Scientist: The target is a putative restriction endonuclease domain-containing protein from the Bacteroidota/Chlorobiota group.

Target sequence: MAEADMLRKHENVELIDGQLIPMSPVGDPHVSCVNHLTRLLVERTTSNVMVSVQNPLRIDAHNAPEPDVVVTTQHDGAPTPATTLLVVEVSDTTLTYDRDVKLPLYAEAEIPEVWIVNLEARQVEVYRDPSGPDYTVRLLRDAPATVDVAALPDIAPMAVSSMLPPEDAANASPERTIDSDST

Starting minibinder: QKVPSPAMKKQIAETRRGYLADDFSAFLKNLGKLLNDNFSDIDERARFQRELIKALKAEKARLEAARR

In silico complex, binder last:
Amino acid sequence: MAEADMLRKHENVELIDGQLIPMSPVGDPHVSCVNHLTRLLVERTTSNVMVSVQNPLRIDAHNAPEPDVVVTTQHDGAPTPATTLLVVEVSDTTLTYDRDVKLPLYAEAEIPEVWIVNLEARQVEVYRDPSGPDYTVRLLRDAPATVDVAALPDIAPMAVSSMLPPEDAANASPERTIDSDST
Amino acid sequence: QKVPSPAMKKQIAETRRGYLADDFSAFLKNLGKLLNDNFSDIDERARFQRELIKALKAEKARLEAARR
């Protein structure tokens, strides 16, 4: 059984329930989303709040998942539940895993807020107020909505569209104005 | 605290260049490689990442103020 204090990052794994889970390379939409989100968070947060990307979050001896983005208070060392204000998971092919495995883990650890960015649906799922394995506040945001970080009321809300990769002609659903939707 | 190797200094320079040019794709790709190549301990990794980002934010702000 693997433990968090033995975790080393160079093997591209995360530690879940004592198991080292390999992380697959991510696709371009996932990379683009992490880039946009990191820019927004780094630019809008002050020096008393830190943004960490692709850093393990040390929950306990058997759990150190690697969120795509973590926002913490000032802290020396890896993120922990006590220092974490927000976890963001960007999901393209991993939505079920993020919702069914990682989200309950964050809730049990009492992480105060989790976002799951659903790339396929172009929506942000916002989870707040942990209670056991669940979050009791669950919000869904899409364009034109904004998302705020509950612990950081002083930063401007972020537009959902600004987190997502740009829509291109191939990625945009055909509008009713450009296809034979009507009859 | 530790003095970077010549290879690590080059990776730091590449990472910095991406951040200052507002090229977050290059910045995050180079940051990931820099951290993975040089830090296996997750506490040291997180500390270095935090200190680097803080320094880069301050440098960018200083450069932007000088352009006014």

Colleague: All structures and binding changes here are computed predictions, not measurements.

Scientist: Is the I53Y design predicted to be the better binder?

Colleague: No, predicted far worse. I53, in the binder's third helix, rests against target V42, whereas the tyrosine design has no reliable placement. The larger ring probably does not fit.

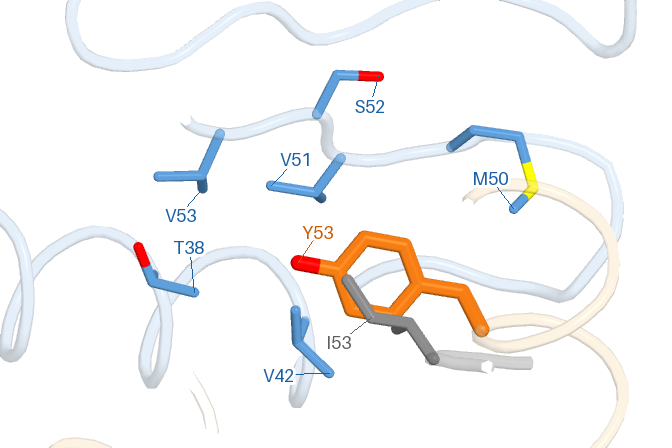
I53Y near target T38, V42 and M50 to V53, with the old side chain gray, the new one orange and target residues blue. Only one of the repeated predictions is pictured each time, with dashes for its possible hydrogen bonds; some don't hold up in repeat predictions, and the text doesn't count them.

Scientist: Before I order F24W, does it hurt binding?

Colleague: No, it is predicted to help, and becomes the running best. In the second helix, tryptophan keeps phenylalanine's contacts with target T38 and R39 and also reaches V42. That broader coverage may outweigh the loss of binder Y19's contact with target V42, D22's backbone hydrogen bond to target R39, and Q49's contact with target S52.

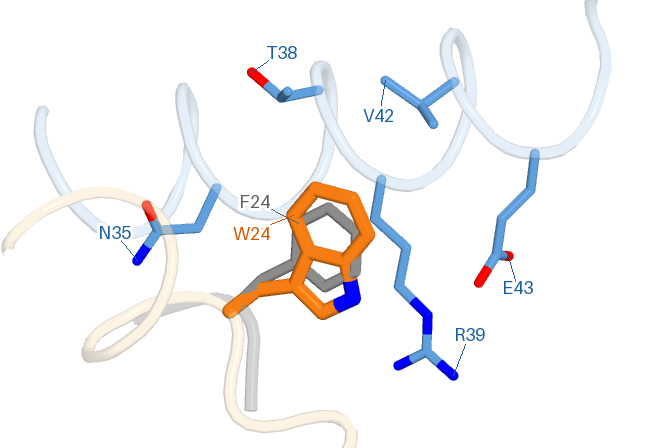
F24W beside target T38, R39 and V42.

Scientist: Does A46G enhance affinity over the running best?

Colleague: No, predicted affinity is greatly diminished. This third-helix alanine nestles against target G77, which glycine only grazes. Removing the methyl may loosen both the fit and the helix.

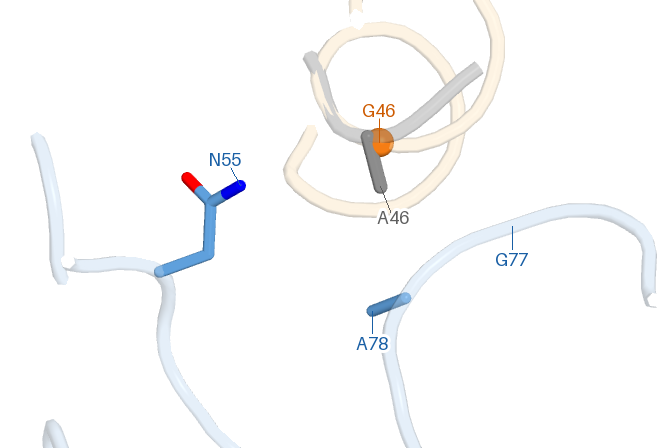
A46G with target N55, G77 and A78.

Scientist: Does N36D undermine what the running best does well?

Colleague: No, it keeps pace in the predictions, but is not carried forward. This second-helix asparagine skims target K9 and H10, and aspartate skims only K9. Elsewhere, binder I53 gains contact with target V42, while binder R45 loses its hydrogen bond to the target's Q54 backbone.

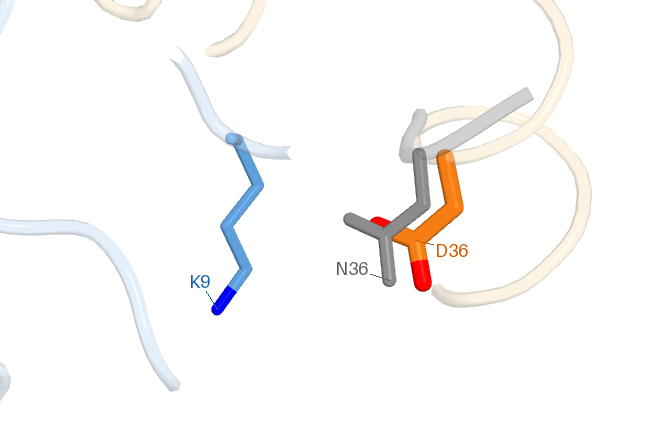
N36D near target K9.

Scientist: Should I42S bind worse than the running best?

Colleague: Yes, it is expected to be far worse. I42, in the third helix, lies against target loop residues P56, R58 and A78. Serine leaves the binding arrangement uncertain, probably because a small polar group cannot replace that nonpolar surface.

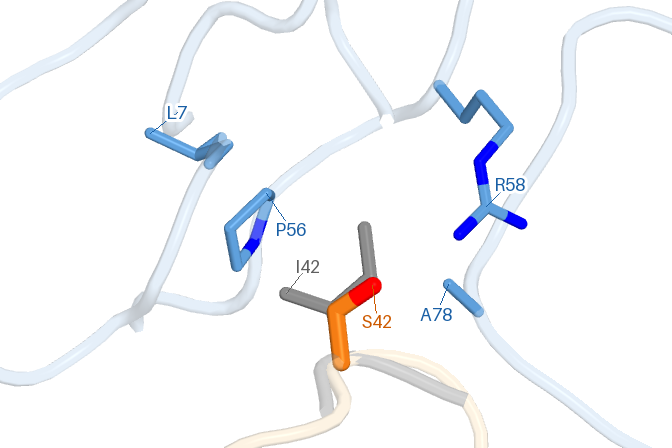
I42S laid onto the earlier design's pose, with target L7, P56, R58 and A78.

Scientist: Does binding get worse or better with D43M?

Colleague: Much worse, by prediction. In the third helix, D43 forms a salt bridge with target R58, touches G77 and hydrogen-bonds to the A78 backbone. Methionine lacks the carboxylate for those polar links, which may be why no dependable complex emerges.

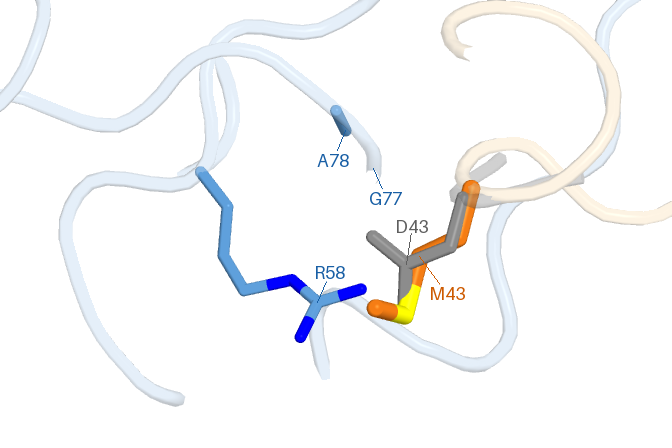
D43M with target R58, G77 and A78.

Scientist: Is L28G predicted to bind better?

Colleague: No, predicted worse. The second-helix leucine meets target N35 and T38, while glycine hardly reaches N35. Binder Q49 and I53 gain contacts with target S52 and V42 respectively, apparently too little to make up for the missing side chain.

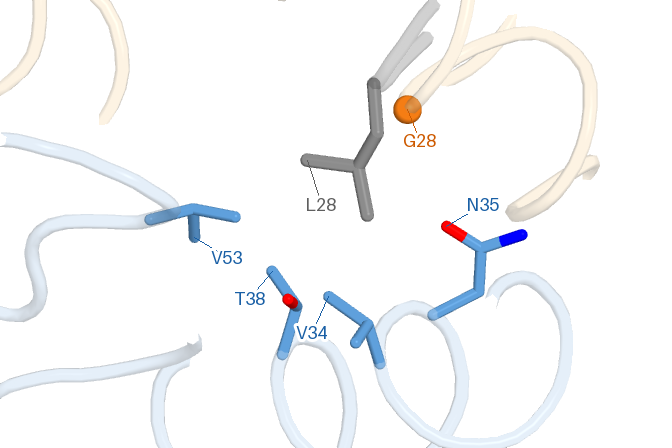
L28G among target V34, N35, T38 and V53.

Scientist: Before R45Q goes on the order sheet, does it hurt binding?

Colleague: Yes, predicted binding suffers badly. Despite their like charges, third-helix R45 lies along target K9, and it hydrogen-bonds to target N55 and the Q54 backbone. The glutamine design cannot be placed reliably, perhaps because the shorter side chain cannot span these partners.

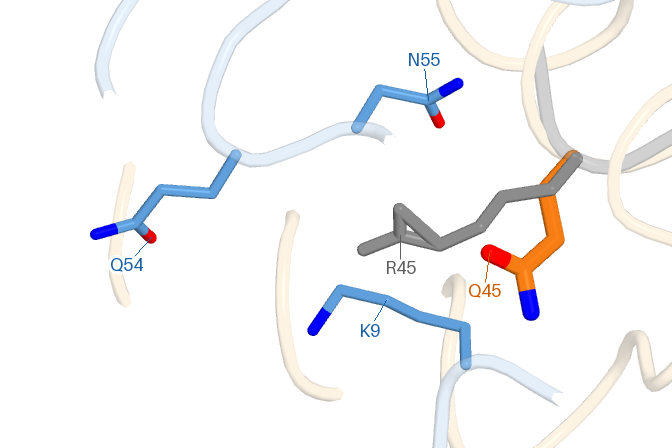
R45Q laid onto the earlier design's pose, with target K9, Q54 and N55.

Scientist: Does I42L show enhanced affinity?

Colleague: No, computed affinity is sharply diminished. Isoleucine's fit against target P56, R58 and A78 gives way to an uncertain placement. Leucine is similarly large and nonpolar, so shape seems to matter too.

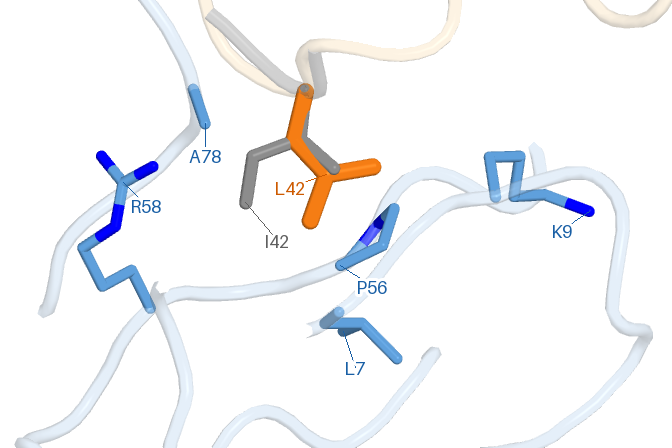
I42L overlaid on the earlier design's pose, with target L7, K9, P56, R58 and A78.

Scientist: Does D43T undermine the running best?

Colleague: Yes, severely, and no trustworthy complex is predicted. Threonine can hydrogen-bond, but it cannot replace aspartate's charge pairing with target R58, so polarity alone appears insufficient.

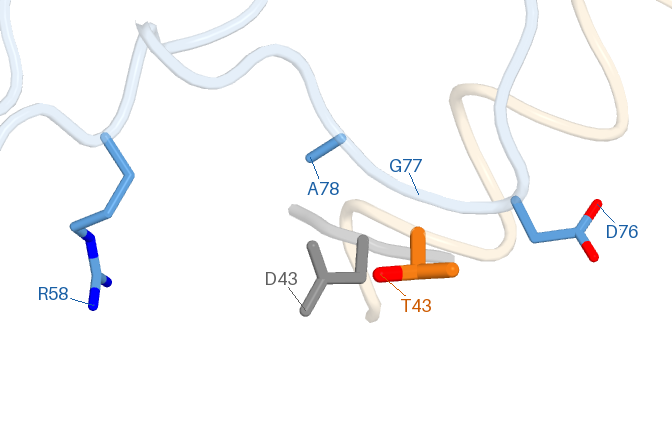
D43T beside target R58, D76, G77 and A78.

Scientist: We are deciding what to keep, so should D43H bind worse?

Colleague: Yes, it is predicted worse than the running best. Histidine preserves the contact with target G77 and the hydrogen bond to the A78 backbone, which may limit the damage. However, target R58 loses both its salt bridge and its contact with binder I42.

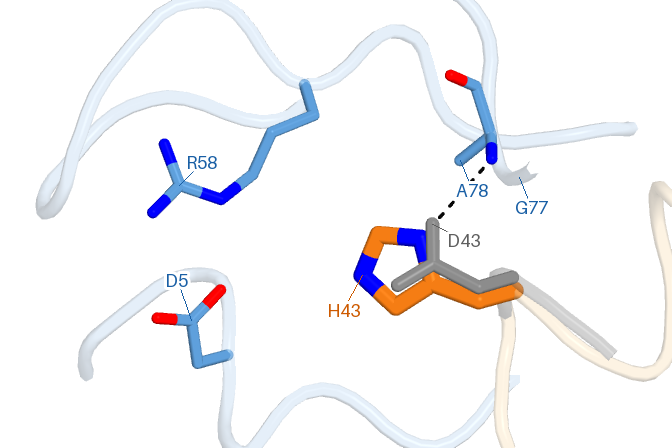
D43H with target D5, R58, G77 and A78.

Scientist: Is binding worse or better with D43A?

Colleague: Most likely far worse, as the prediction settles on no clear arrangement. A methyl group can supply neither aspartate's salt bridge to target R58 nor its hydrogen bond to the A78 backbone.

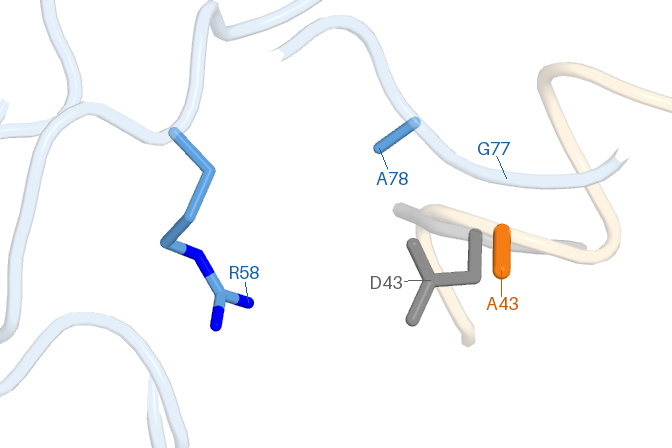
D43A near target R58, G77 and A78.

Scientist: Is L28V predicted to be the better binder?

Colleague: Yes, predicted better, and it joins F24W in the running best. Valine retains leucine's contacts with target N35 and T38. Binder W24 now reaches target E43, binder S40 forms a backbone-to-backbone hydrogen bond with target K9, and binder Q49 regains target S52, although binder D22 loses its salt bridge to target R39. A compact side chain may let the binder settle while keeping the packing that glycine gives up.

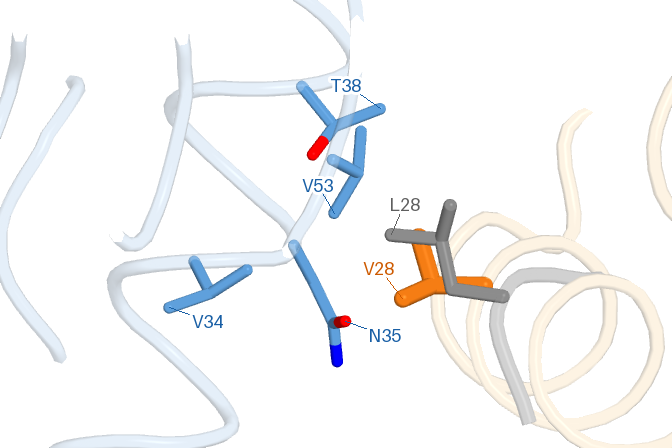
L28V among target V34, N35, T38 and V53.

Scientist: Before I order N36R, does it hurt binding?

Colleague: Yes, modelled binding suffers. Like asparagine, arginine only brushes target K9, but binder S40 loses its backbone bond to that lysine, and binder I53 loses contact with target V42. Added positive charge near the lysine may shift the binder.

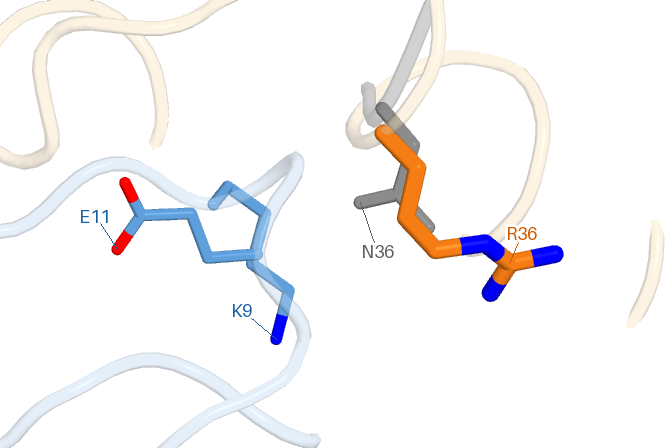
N36R near target K9 and E11.

Scientist: Does D43F enhance affinity over the running best?

Colleague: No, expected affinity falls steeply, with no convincing placement. A bulky nonpolar ring seems a poor substitute for aspartate's polar links to target R58 and A78.

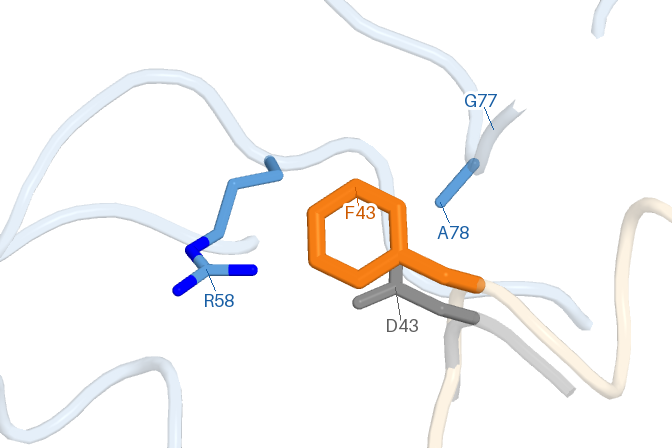
D43F with target R58, G77 and A78.

Scientist: Does Y19W undermine what the running best does well?

Colleague: Yes, it is predicted to undermine it badly. In the current running best, first-helix Y19 touches target V42, and tryptophan does too. But binder W24 loses target E43 and binder I53 loses target V42, even as binder D22 moves clear of the like charge on target E43. The larger ring may crowd its neighbours.

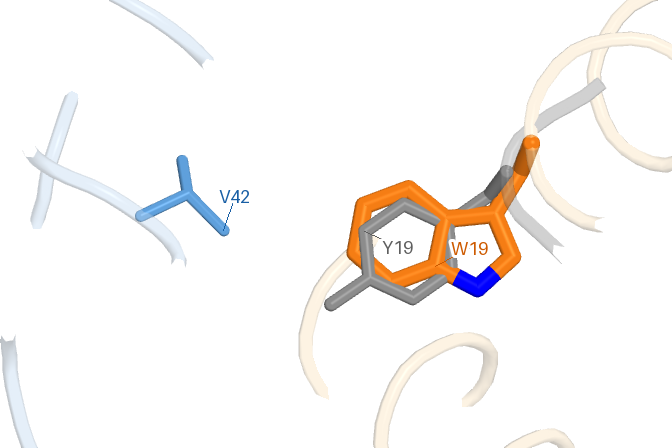
Y19W beside target V42.

Scientist: Should Y19K bind worse than the running best?

Colleague: Yes, far worse by prediction, and its position on the target is unresolved. Flexible, charged lysine probably suits the target's nonpolar V42 less well than tyrosine's ring does.

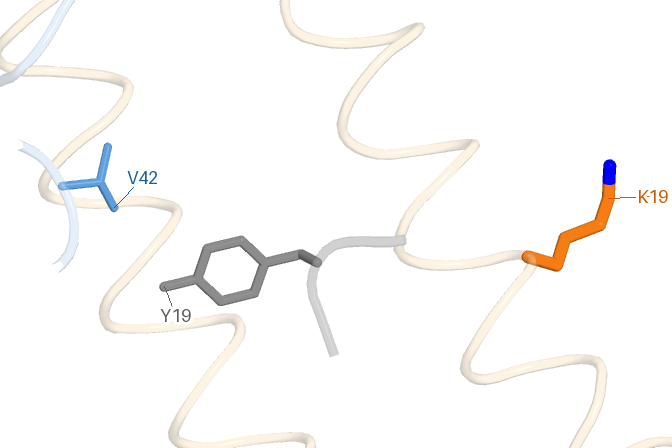
Y19K laid onto the earlier design's pose, with target V42.

Scientist: Does binding get worse or better with R50N?

Colleague: Better, the prediction says, so the replacement is kept. In the third helix, asparagine retains arginine's contact with target M50 but drops its hydrogen bonds to the target's H75 and G77 backbones. Binder R47 gains packing against target D76, and binder Q49 trades contact with target S52 for a hydrogen bond to target N55. The shorter side chain may let its neighbours adjust, though the contacts do not fully explain the gain.

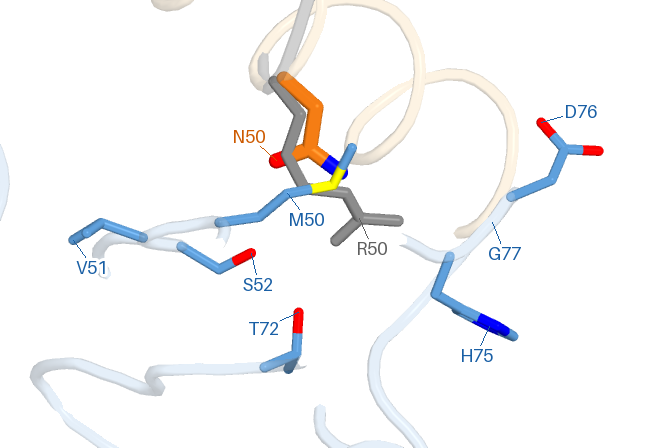
R50N with target M50, S52, H75, D76 and G77.

Scientist: Which design ranks best overall?

Colleague: F24W+L28V+R50N, which is predicted to bind far better than the start and has a confidently modelled interface.

Its sequence: QKVPSPAMKKQIAETRRGYLADDWSAFVKNLGKLLNDNFSDIDERARFQNELIKALKAEKARLEAARR

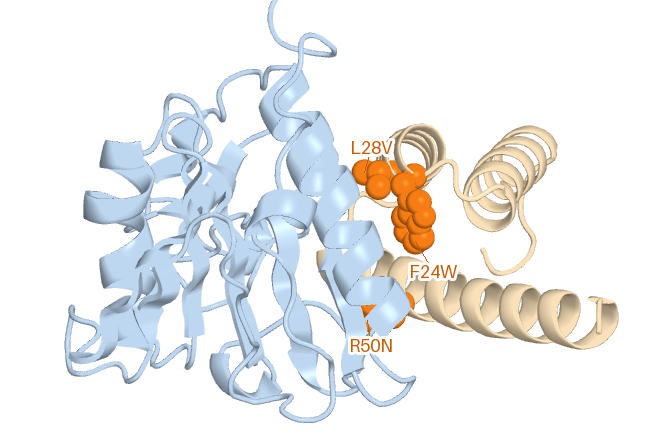
The whole final complex, with the target pale blue, the binder pale orange and side chains that differ from the start as orange spheres.

Scientist: What does this target want from a binder?

Colleague: Along the target helix from N35 to E43, the predictions favor closely sized aromatic and aliphatic side chains: binder Y19, W24, V28 and I53. Extra bulk helps at 24, but tryptophan or lysine at 19, tyrosine at 53 and glycine at 28 all rank lower.

Against the target's loops, they favor isoleucine's shape at binder position 42, aspartate at 43 to pair with target R58, arginine's reach at 45 and alanine over glycine at 46. Every replacement tried at those positions lowers predicted binding, even leucine for isoleucine. Binder R47's salt bridge to target D76 and the hydrogen bonds from binder Q49 and K57 to the target backbone round out the modelled interface, though no replacement tests them. The predictions also favor asparagine over arginine at binder position 50, and avoiding arginine at 36, beside target K9.